Researcher: The target is a NIPSNAP family protein from Rhodobacterales.

Target sequence: MLTCIIQYQIAHHKRAQFQTYARMWGEAIPRNGAELRGYFAPHEGSATLGYGIYDIPSLAEYEAYRARLAQDPLARAAFDLARDEQLLIREDRTFLHRIDRA

Starting nanobody, numbered sequentially: QVQLQESGGGLVQAGGSLRLSCAASGRITSDAVFGWFRQAPGTEREFVAAILWSSGTPYYADSVKGRFTISIDKAKNTVYLQMNSLKPEDTAVYYCAASTRDSRGKPKSYWGQGTQVTVSS

Predicted starting complex, target first:
């Protein structure tokens, strides 16, 4: 089981668009087979730092998941919104394995 | 298998209205999503509106908010796009798309062949 953490640098004045984007992904991610842990918007501290976090069984499953996203109309809508509104300055994706609690 | 059939396109004058329909044949699971996309000649296909099948929650492109309304008729397996206050810039081929689960429970996406909307000034 892997955890994907996406760190977003949100463009200035685009926080409302990020909320819409995040709600779209909140639906698209689980529909395409990943386990959504959540989307997180800035609250205190950074005004532009956001996160999306989900679990997926393996990188092989991640590749299959990405192929499904390419055809999913809601994922397409989210990609188009980000592109057309230029809402993200940066998107960093990291795949981590969870260290189990004892 | 799901098939999507768009209808309702045509020629209309600026300021007018049209309603597009997307009739789905086949099984639509409760977690399905439907969307409308459009493409004018020489441009990339762009998102117009989407709707979650179970909740009816809609999403709109900024360029159509306040003018277009997406809605569902579950009994007819049909999604509508009511387009009001049409502008020449809305001229495009409009495509319906859907994501739903197949018989194995895997998400699958389907696209219609499109319907032409032409808005004259």
């Amino acid at each position: 089981m892997l955890t994907c953490i996406i760190q977003y640098q949100i463009a200035h004045h685009k926080r409302a668009q990020f909320q819409t984007y995040a709600r779209m992904w909140g639906e698209a991610i689980p529909r395409n087979g990943a386990e959504l842990r959540g989307y997180f918007a800035p609250h205190e501290g950074s005004a532009t730092l956001g996160y999306g976090i989900y679990d997926i069984p393996s990188l092989a499953e991640y590749e299959a998941y990405r192929a499904r996203l390419a055809q999913d109309p809601l994922a397409r809508a989210a990609f188009d919104l980000a592109r057309d509104e230029q809402l993200l300055i940066r998107e960093d994706r990291t795949f981590l394995h969870r260290i189990d609690r004892a | 298998q799901v098939q999507l059939q768009e209808s309702g396109g045509g020629l209309v004058q600026a300021g007018g209205s049209l309603r597009l329909s997307c009739a789905a044949s086949g099984r639509i699971t409760s977690d399905a999503v439907f969307g409308w996309f459009r493409q004018a000649p020489g441009t990339e296909r762009e998102f117009v509106a989407a709707i979650l099948w179970s909740s009816g929650t809609p999403y709109y492109a900024d360029s159509v908010k306040g003018r277009f309304t997406i809605s569902i008729d579950k009994a007819k397996n049909t999604v509508y796009l009511q387009m009001n206050s049409l502008k020449p810039e809305d001229t495009a081929v409009y495509y319906c798309a859907a994501s739903t689960r197949d018989s194995r429970g895997k998400p699958k996406s389907y696209w219609g062949q499109g319907t032409q909307v032409t808005v004259s000034s």

Modeller: All structures and effects on binding here come from computed models of the complex, not from measurements.

Researcher: The first variant combines D31Q in the binder's CDR1 with A97T in CDR3. Asp31 only grazes the target's Arg31, and Ala97 has no consistent partner. What happens?

Modeller: The pair is predicted to be harmful, and the nanobody has no reliable placement on the target. Losing a negative charge near an arginine may matter, but the two effects cannot be separated.

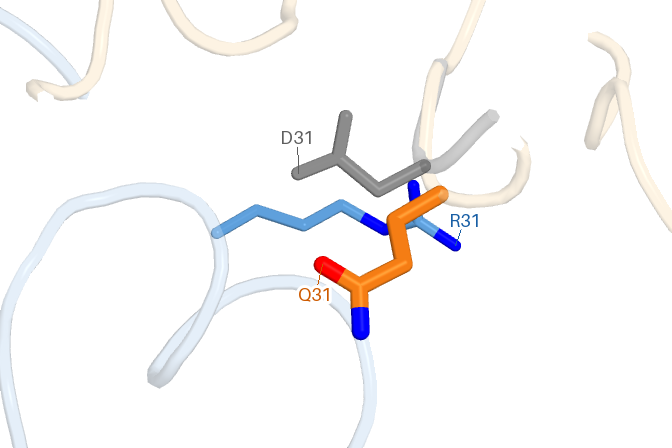
D31Q beside the target's Arg31, with the old side chain gray, the new one orange and target residues blue. Throughout, dashed lines are the polar contacts of just the one model drawn; only those that persist from model to model count as bonds in the text.

Researcher: What about A32E, at a CDR1 alanine with no stable target contact?

Modeller: It is predicted to be harmful, leaving the binding position uncertain. The contacts offer no explanation. The starting design remains the template.

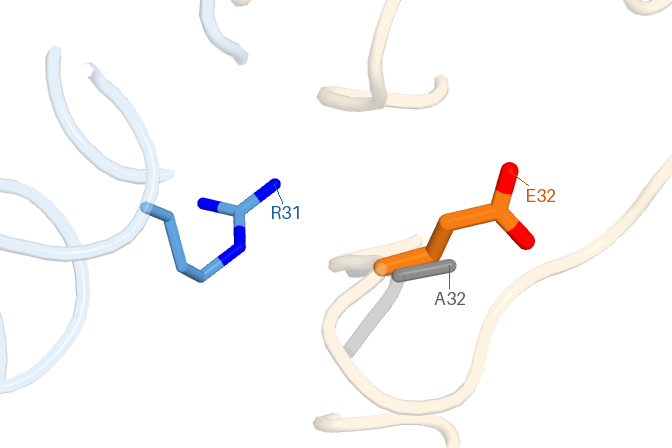
A32E overlaid on the template's pose, near the target's Arg31.

Researcher: T57S removes a methyl group in CDR2, where Thr57 makes no lasting contact with the target. How does it fare?

Modeller: This substitution is predicted to be helpful, and the variant becomes the template. Ser57 has no steady partner either, but the binder's framework gains contacts. Phe37 rests against the target's Ala77, and the backbone of Arg45 hydrogen-bonds to the target's Arg83, although Glu46 comes near the similarly charged Asp84 of the target. Any benefit is presumably indirect.

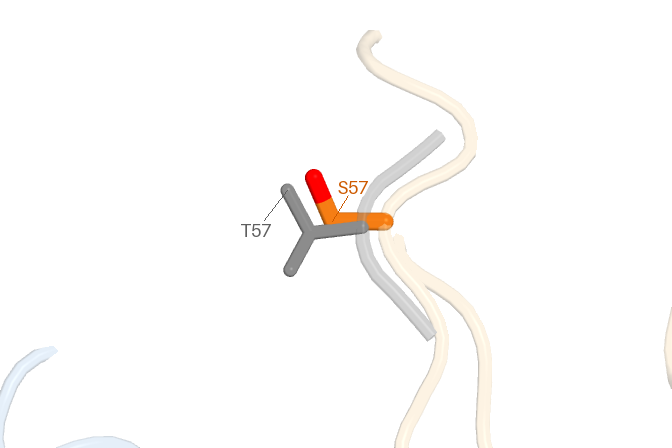
T57S, with no target residue close enough to be drawn.

Researcher: And G35F, which puts a ring on a CDR1 glycine that has no regular target contact?

Modeller: The prediction is strongly harmful, with no dependable arrangement of the complex. There may be no room for a ring so close to the target's helical surface.

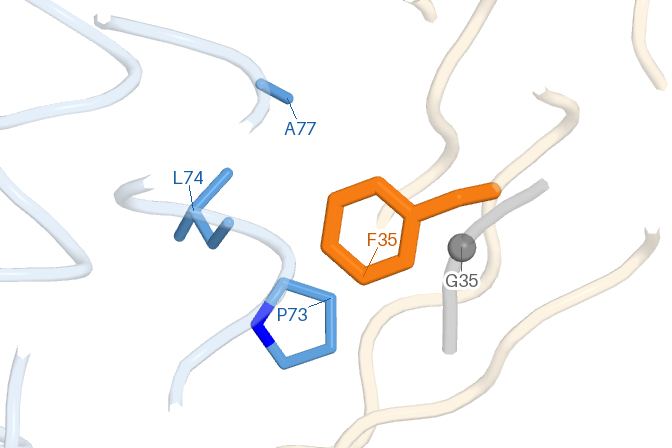
G35F with the target's Pro73, Leu74 and Ala77.

Researcher: Next is D31G with A97S. In this template, the binder's Asp31 makes a salt bridge and a backbone hydrogen bond to the target's Arg31, while Ala97 lies against the target's Pro73.

Modeller: Together they are predicted to be very harmful, and no clear binding mode emerges. Glycine cannot form the salt bridge, and serine puts a polar group at a nonpolar contact. Either could be responsible.

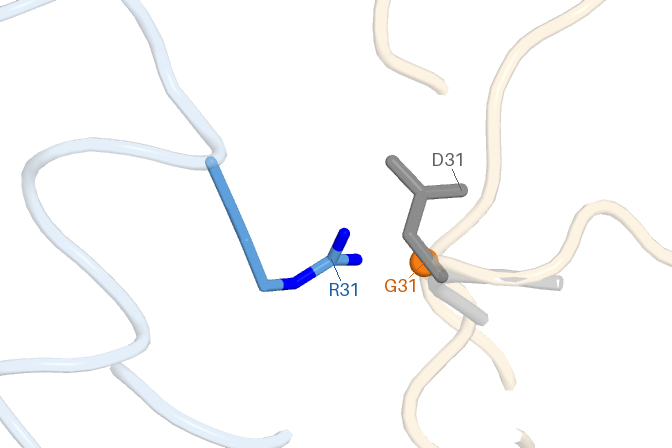
D31G overlaid on the template's pose, beside the target's Arg31.

Researcher: What if D31V accompanies T100V? Besides the Asp31 bonds, this involves Thr100 in CDR3, which just brushes the target's Arg31.

Modeller: That combination is predicted to be severely harmful, with the nanobody's position unresolved. Two polar side chains near an arginine become hydrophobic, which probably suits it poorly. Asp31 is never changed alone in these variants, so its own contribution stays uncertain.

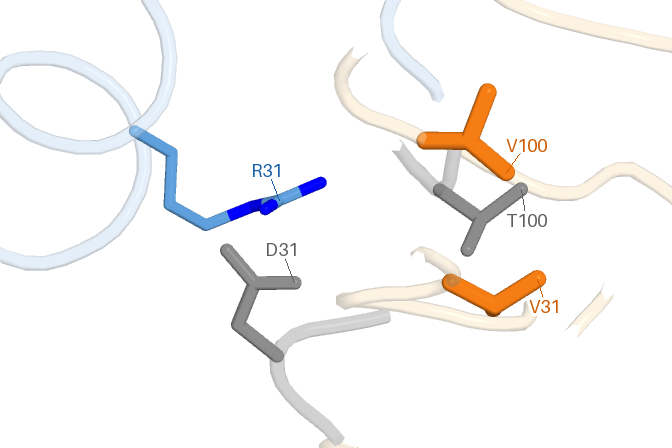
D31V and T100V overlaid on the template's pose, around the target's Arg31.

Researcher: In CDR3, Ser109 sits against the target's Gln71 and hydrogen-bonds to its backbone. What does S109T do?

Modeller: It is predicted to be highly harmful, and the model cannot settle on a complex. Threonine keeps the hydroxyl, so the likely trouble is its extra methyl group crowding a close approach to the target's backbone.

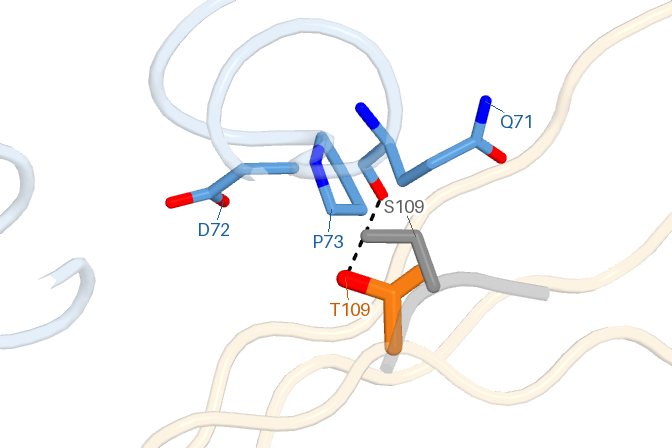
S109T with the target's Gln71, Asp72 and Pro73.

Researcher: Val33 in CDR1 nestles against the target's Arg31 and Leu74. How does V33D compare?

Modeller: Aspartate is predicted to be very harmful here, giving no trustworthy placement. It might seem a partner for the arginine, but burying a charge against leucine is costly, and the valine's hydrophobic contact is probably what counts.

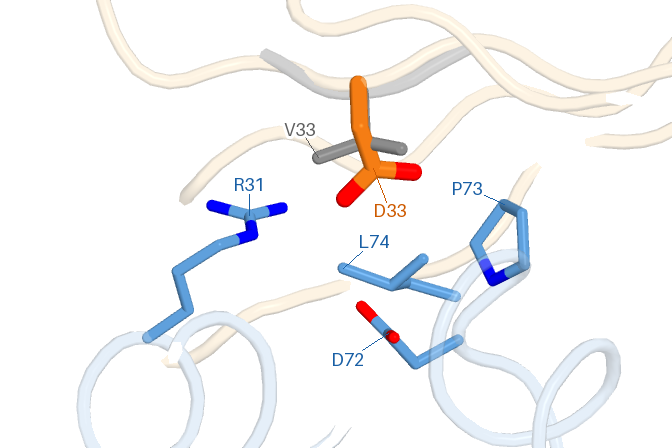
V33D overlaid on the template's pose, with the target's Arg31, Asp72, Pro73 and Leu74.

Researcher: And L52Y in CDR2, where the leucine leans on the target's Glu27?

Modeller: The substitution is predicted to be strongly harmful, and how the proteins meet becomes unclear. The longer, rigid tyrosine may not fit the space that leucine fills against this helix.

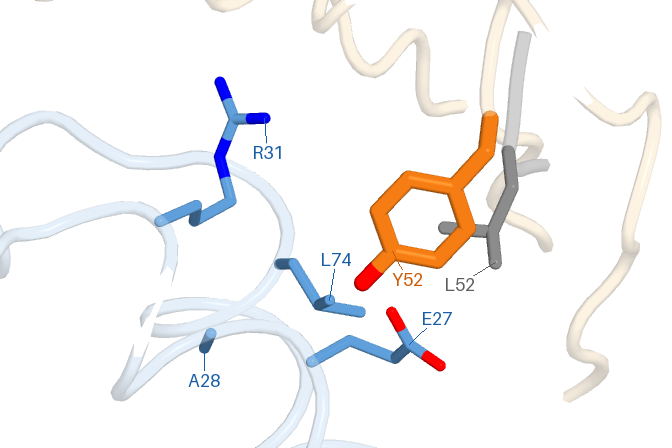
L52Y with the target's Glu27, Ala28, Arg31 and Leu74.

Researcher: Tyr59 in CDR2 lies on the target's Arg23 and Met24. What comes of Y59W?

Modeller: It is predicted to be harmful. Trp59 keeps Met24 and reaches the target's Glu27 and Leu74, but gives up Arg23. The binder's Asp62 also loses its hydrogen bond to the target's Gln17. The larger ring seems to shift the fit, so touching more residues need not mean a better interface.

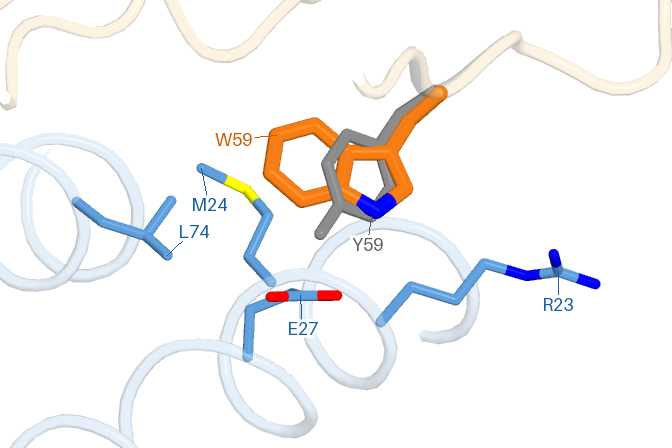
Y59W with the target's Arg23, Met24, Glu27 and Leu74, the old binder overlaid on the new pose.

Researcher: What about S109N, replacing the serine that bonds to the backbone of the target's Gln71?

Modeller: Asparagine is predicted to be severely harmful, with no well-defined complex. It can donate hydrogen bonds, as threonine can, but both are bigger than serine, which suggests that space is limiting.

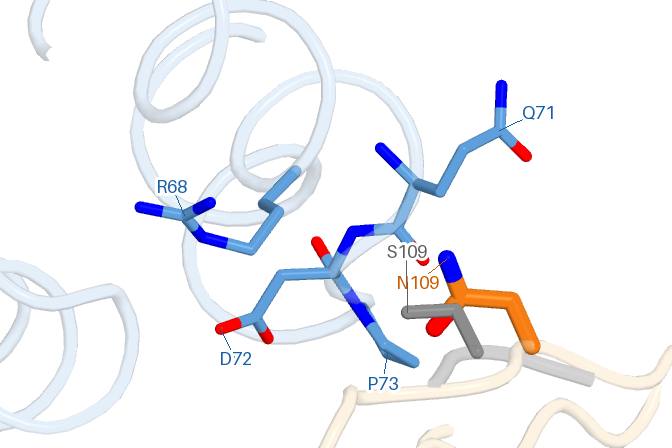
S109N with the target's Arg68, Gln71, Asp72 and Pro73.

Researcher: One variant pairs P58A with P107L. Pro58 in CDR2 has no persistent target contact, and Pro107 in CDR3 touches the target's Arg68. What is the result?

Modeller: The pair is predicted to be helpful, and both join T57S in the template. Ala58 still has no steady partner, while Leu107 lies against the target's Arg31. The binder's Asp62 gains contact with the target's Gln17, and its Trp111 loses a hydrogen bond to the target's Gln71 backbone. Leucine may cover the nonpolar stem of the arginine, or removing prolines may let the loops adjust. Neither substitution can take the credit alone.

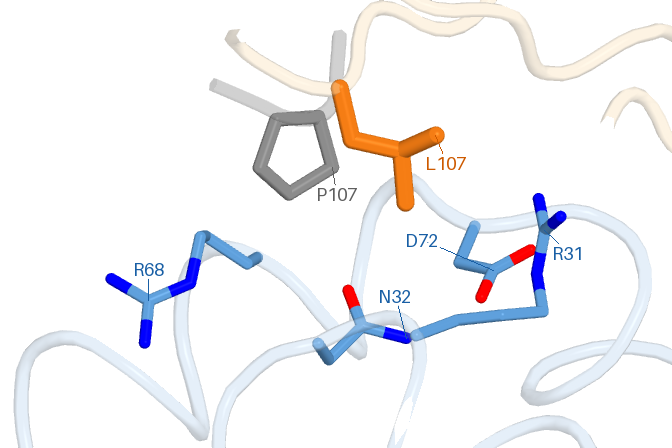
P107L with the target's Arg31, Asn32, Arg68 and Asp72.

Researcher: Ser109 still touches the target's Gln71 and bonds to its backbone in this template. How does S109D fare?

Modeller: It is predicted to be very harmful, and the docking becomes unreliable. Aspartate adds bulk and cannot normally donate a hydrogen bond to a backbone carbonyl. Its charge may also sit badly near the target's Asp72.

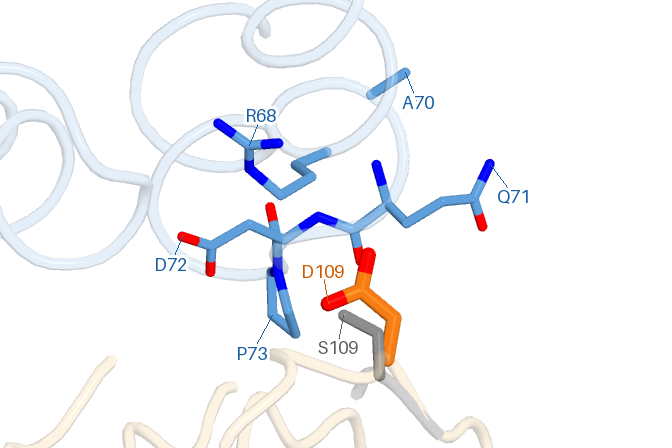
S109D overlaid on the template's pose, with the target's Arg68, Gln71, Asp72 and Pro73.

Researcher: And R101Q with S109H? Both CDR3 residues hydrogen-bond to the target's backbone, Arg101 at Arg31 and Ser109 at Gln71.

Modeller: The predicted effect is strongly harmful, without a credible bound arrangement. Histidine fits the pattern of larger residues faring badly at binder position 109, so this says little about Arg101 itself.

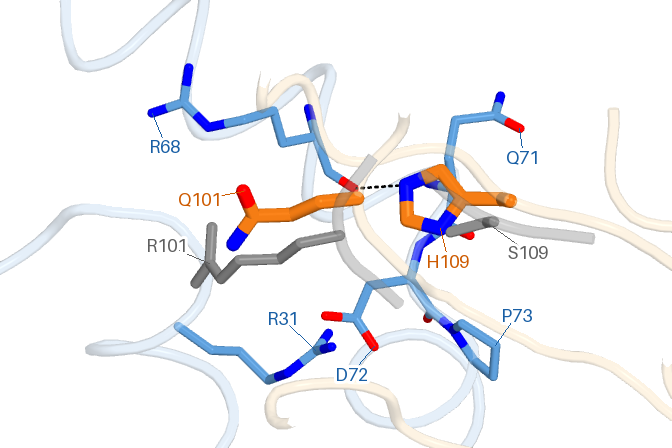
S109H and R101Q with the target's Arg31, Gln71, Asp72 and Pro73.

Researcher: Y59F removes the hydroxyl from the ring that rests on the target's Arg23 and Met24. What follows?

Modeller: This is predicted to be helpful, and it is carried into the template. Phe59 keeps both contacts and adds the target's Leu74, while the binder's Trp111 loses contact with the target's Arg76. Tryptophan also reaches Leu74, but at the expense of Arg23. Phenylalanine probably has the size and hydrophobicity to meet all three.

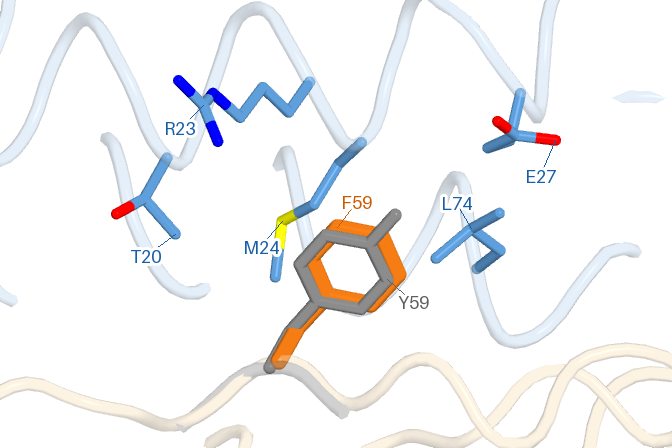
Y59F with the target's Thr20, Arg23, Met24, Glu27 and Leu74.

Researcher: With Phe59 against the target's Arg23, Met24 and Leu74, what does F59N do?

Modeller: It is predicted to be highly harmful, leaving no convincing placement. A short polar amide probably cannot replace a ring across methionine and leucine.

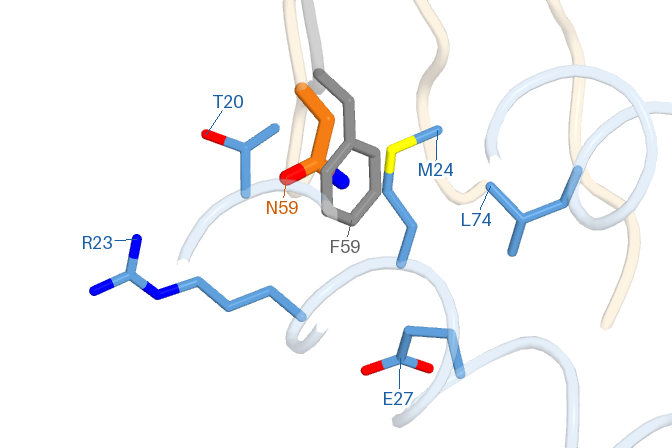
F59N with the target's Thr20, Arg23, Met24, Glu27 and Leu74.

Researcher: Ser99 in CDR3 hydrogen-bonds to the target's Arg31 and Asp72 and touches its Pro73. How about S99Q?

Modeller: Glutamine is predicted to be very harmful. It keeps the Arg31 bond and the Pro73 contact, but only presses against Asp72 without bonding. The binder's Ser109 loses contact with Pro73, though Trp111 regains the target's Arg76. A short hydroxyl seems better suited to bridging the two charged residues.

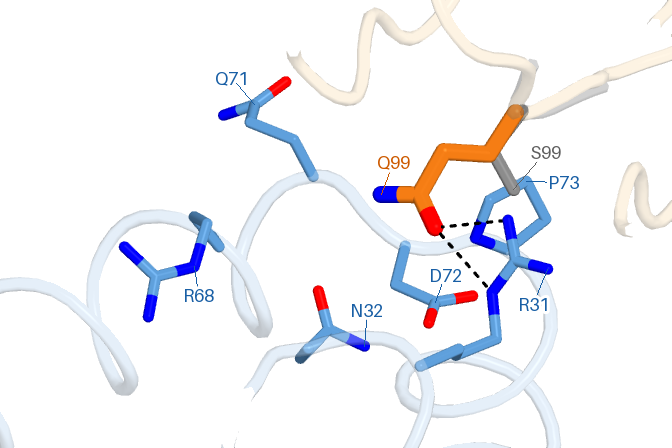
S99Q with the target's Arg31, Gln71, Asp72 and Pro73.

Researcher: Consider L52K with A97D. The binder's Leu52 contacts the target's Glu27, and Ala97 contacts its Pro73.

Modeller: These are predicted to be severely harmful together, and the binding mode is undetermined. Lysine could in principle pair with glutamate, but both substitutions put charges where nonpolar side chains fit snugly. The cost cannot be divided between them.

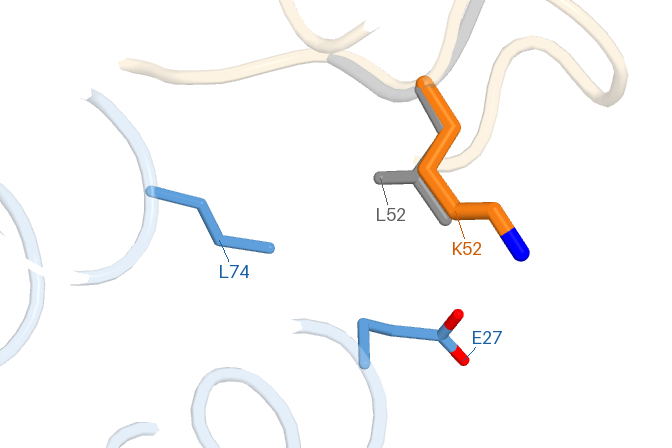
L52K overlaid on the template's pose, with the target's Glu27 and Leu74.

Researcher: What about V33Q with S99D? Val33 touches the target's Arg31 and Leu74, while Ser99 bonds to its Arg31 and Asp72 and touches Pro73.

Modeller: The variant is predicted to be strongly harmful, with no reliable complex. Glutamine makes a hydrophobic contact polar, and aspartate may repel the target's Asp72. Either or both could explain it.

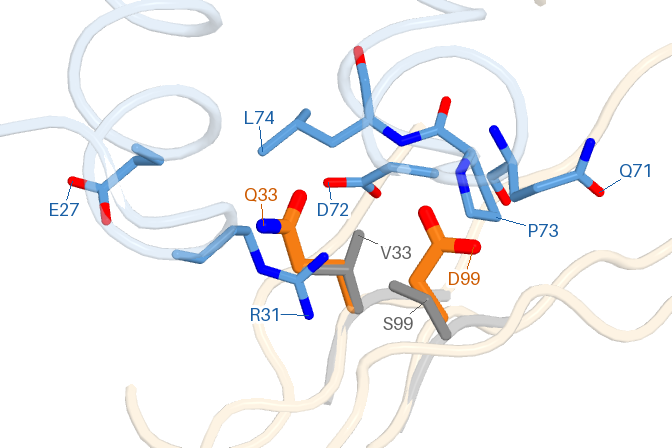
S99D and V33Q overlaid on the template's pose, with the target's Arg31, Asp72, Pro73 and Leu74.

Researcher: Which design is best overall?

Modeller: The template carrying T57S, P58A, Y59F and P107L. It is predicted to bind far better than the starting nanobody, and its interface is modelled with confidence.

Final sequence: QVQLQESGGGLVQAGGSLRLSCAASGRITSDAVFGWFRQAPGTEREFVAAILWSSGSAFYADSVKGRFTISIDKAKNTVYLQMNSLKPEDTAVYYCAASTRDSRGKLKSYWGQGTQVTVSS

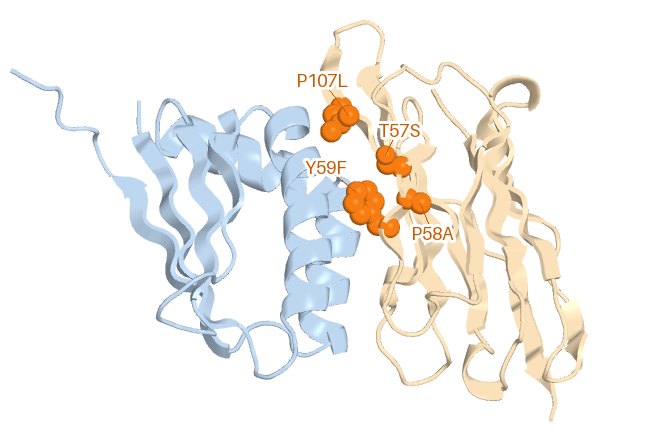
The whole final complex, with the target pale blue, the binder pale orange and side chains that differ from the start as orange spheres.

Researcher: So what does this target want from a binder?

Modeller: The predictions favor closely fitting nonpolar side chains on its helices: phenylalanine at binder position 59 against Arg23, Met24 and Leu74, valine at 33 against Arg31 and Leu74, and leucine at 52 against Glu27. The binder's Ala97 on Pro73 and Leu107 on Arg31 fit this picture, though neither is tested alone.

Around the target's Gln71 to Pro73, they favor small hydroxyl side chains, with serine at binder positions 99 and 109. The target's Arg31 also takes hydrogen bonds from the binder's Arg101 and the backbone of Asp31. The framework contributes untested contacts: Phe37 and Phe47 cover the helix around the target's Ala77, Glu44 forms a salt bridge with its Arg83, and Asp62 bonds to its Gln17.

The predictions argue against enlarging either serine, adding bulky rings at binder positions 35 and 52, using tryptophan at 59, or putting polar or charged groups into the hydrophobic contacts, even when an opposite charge lies nearby.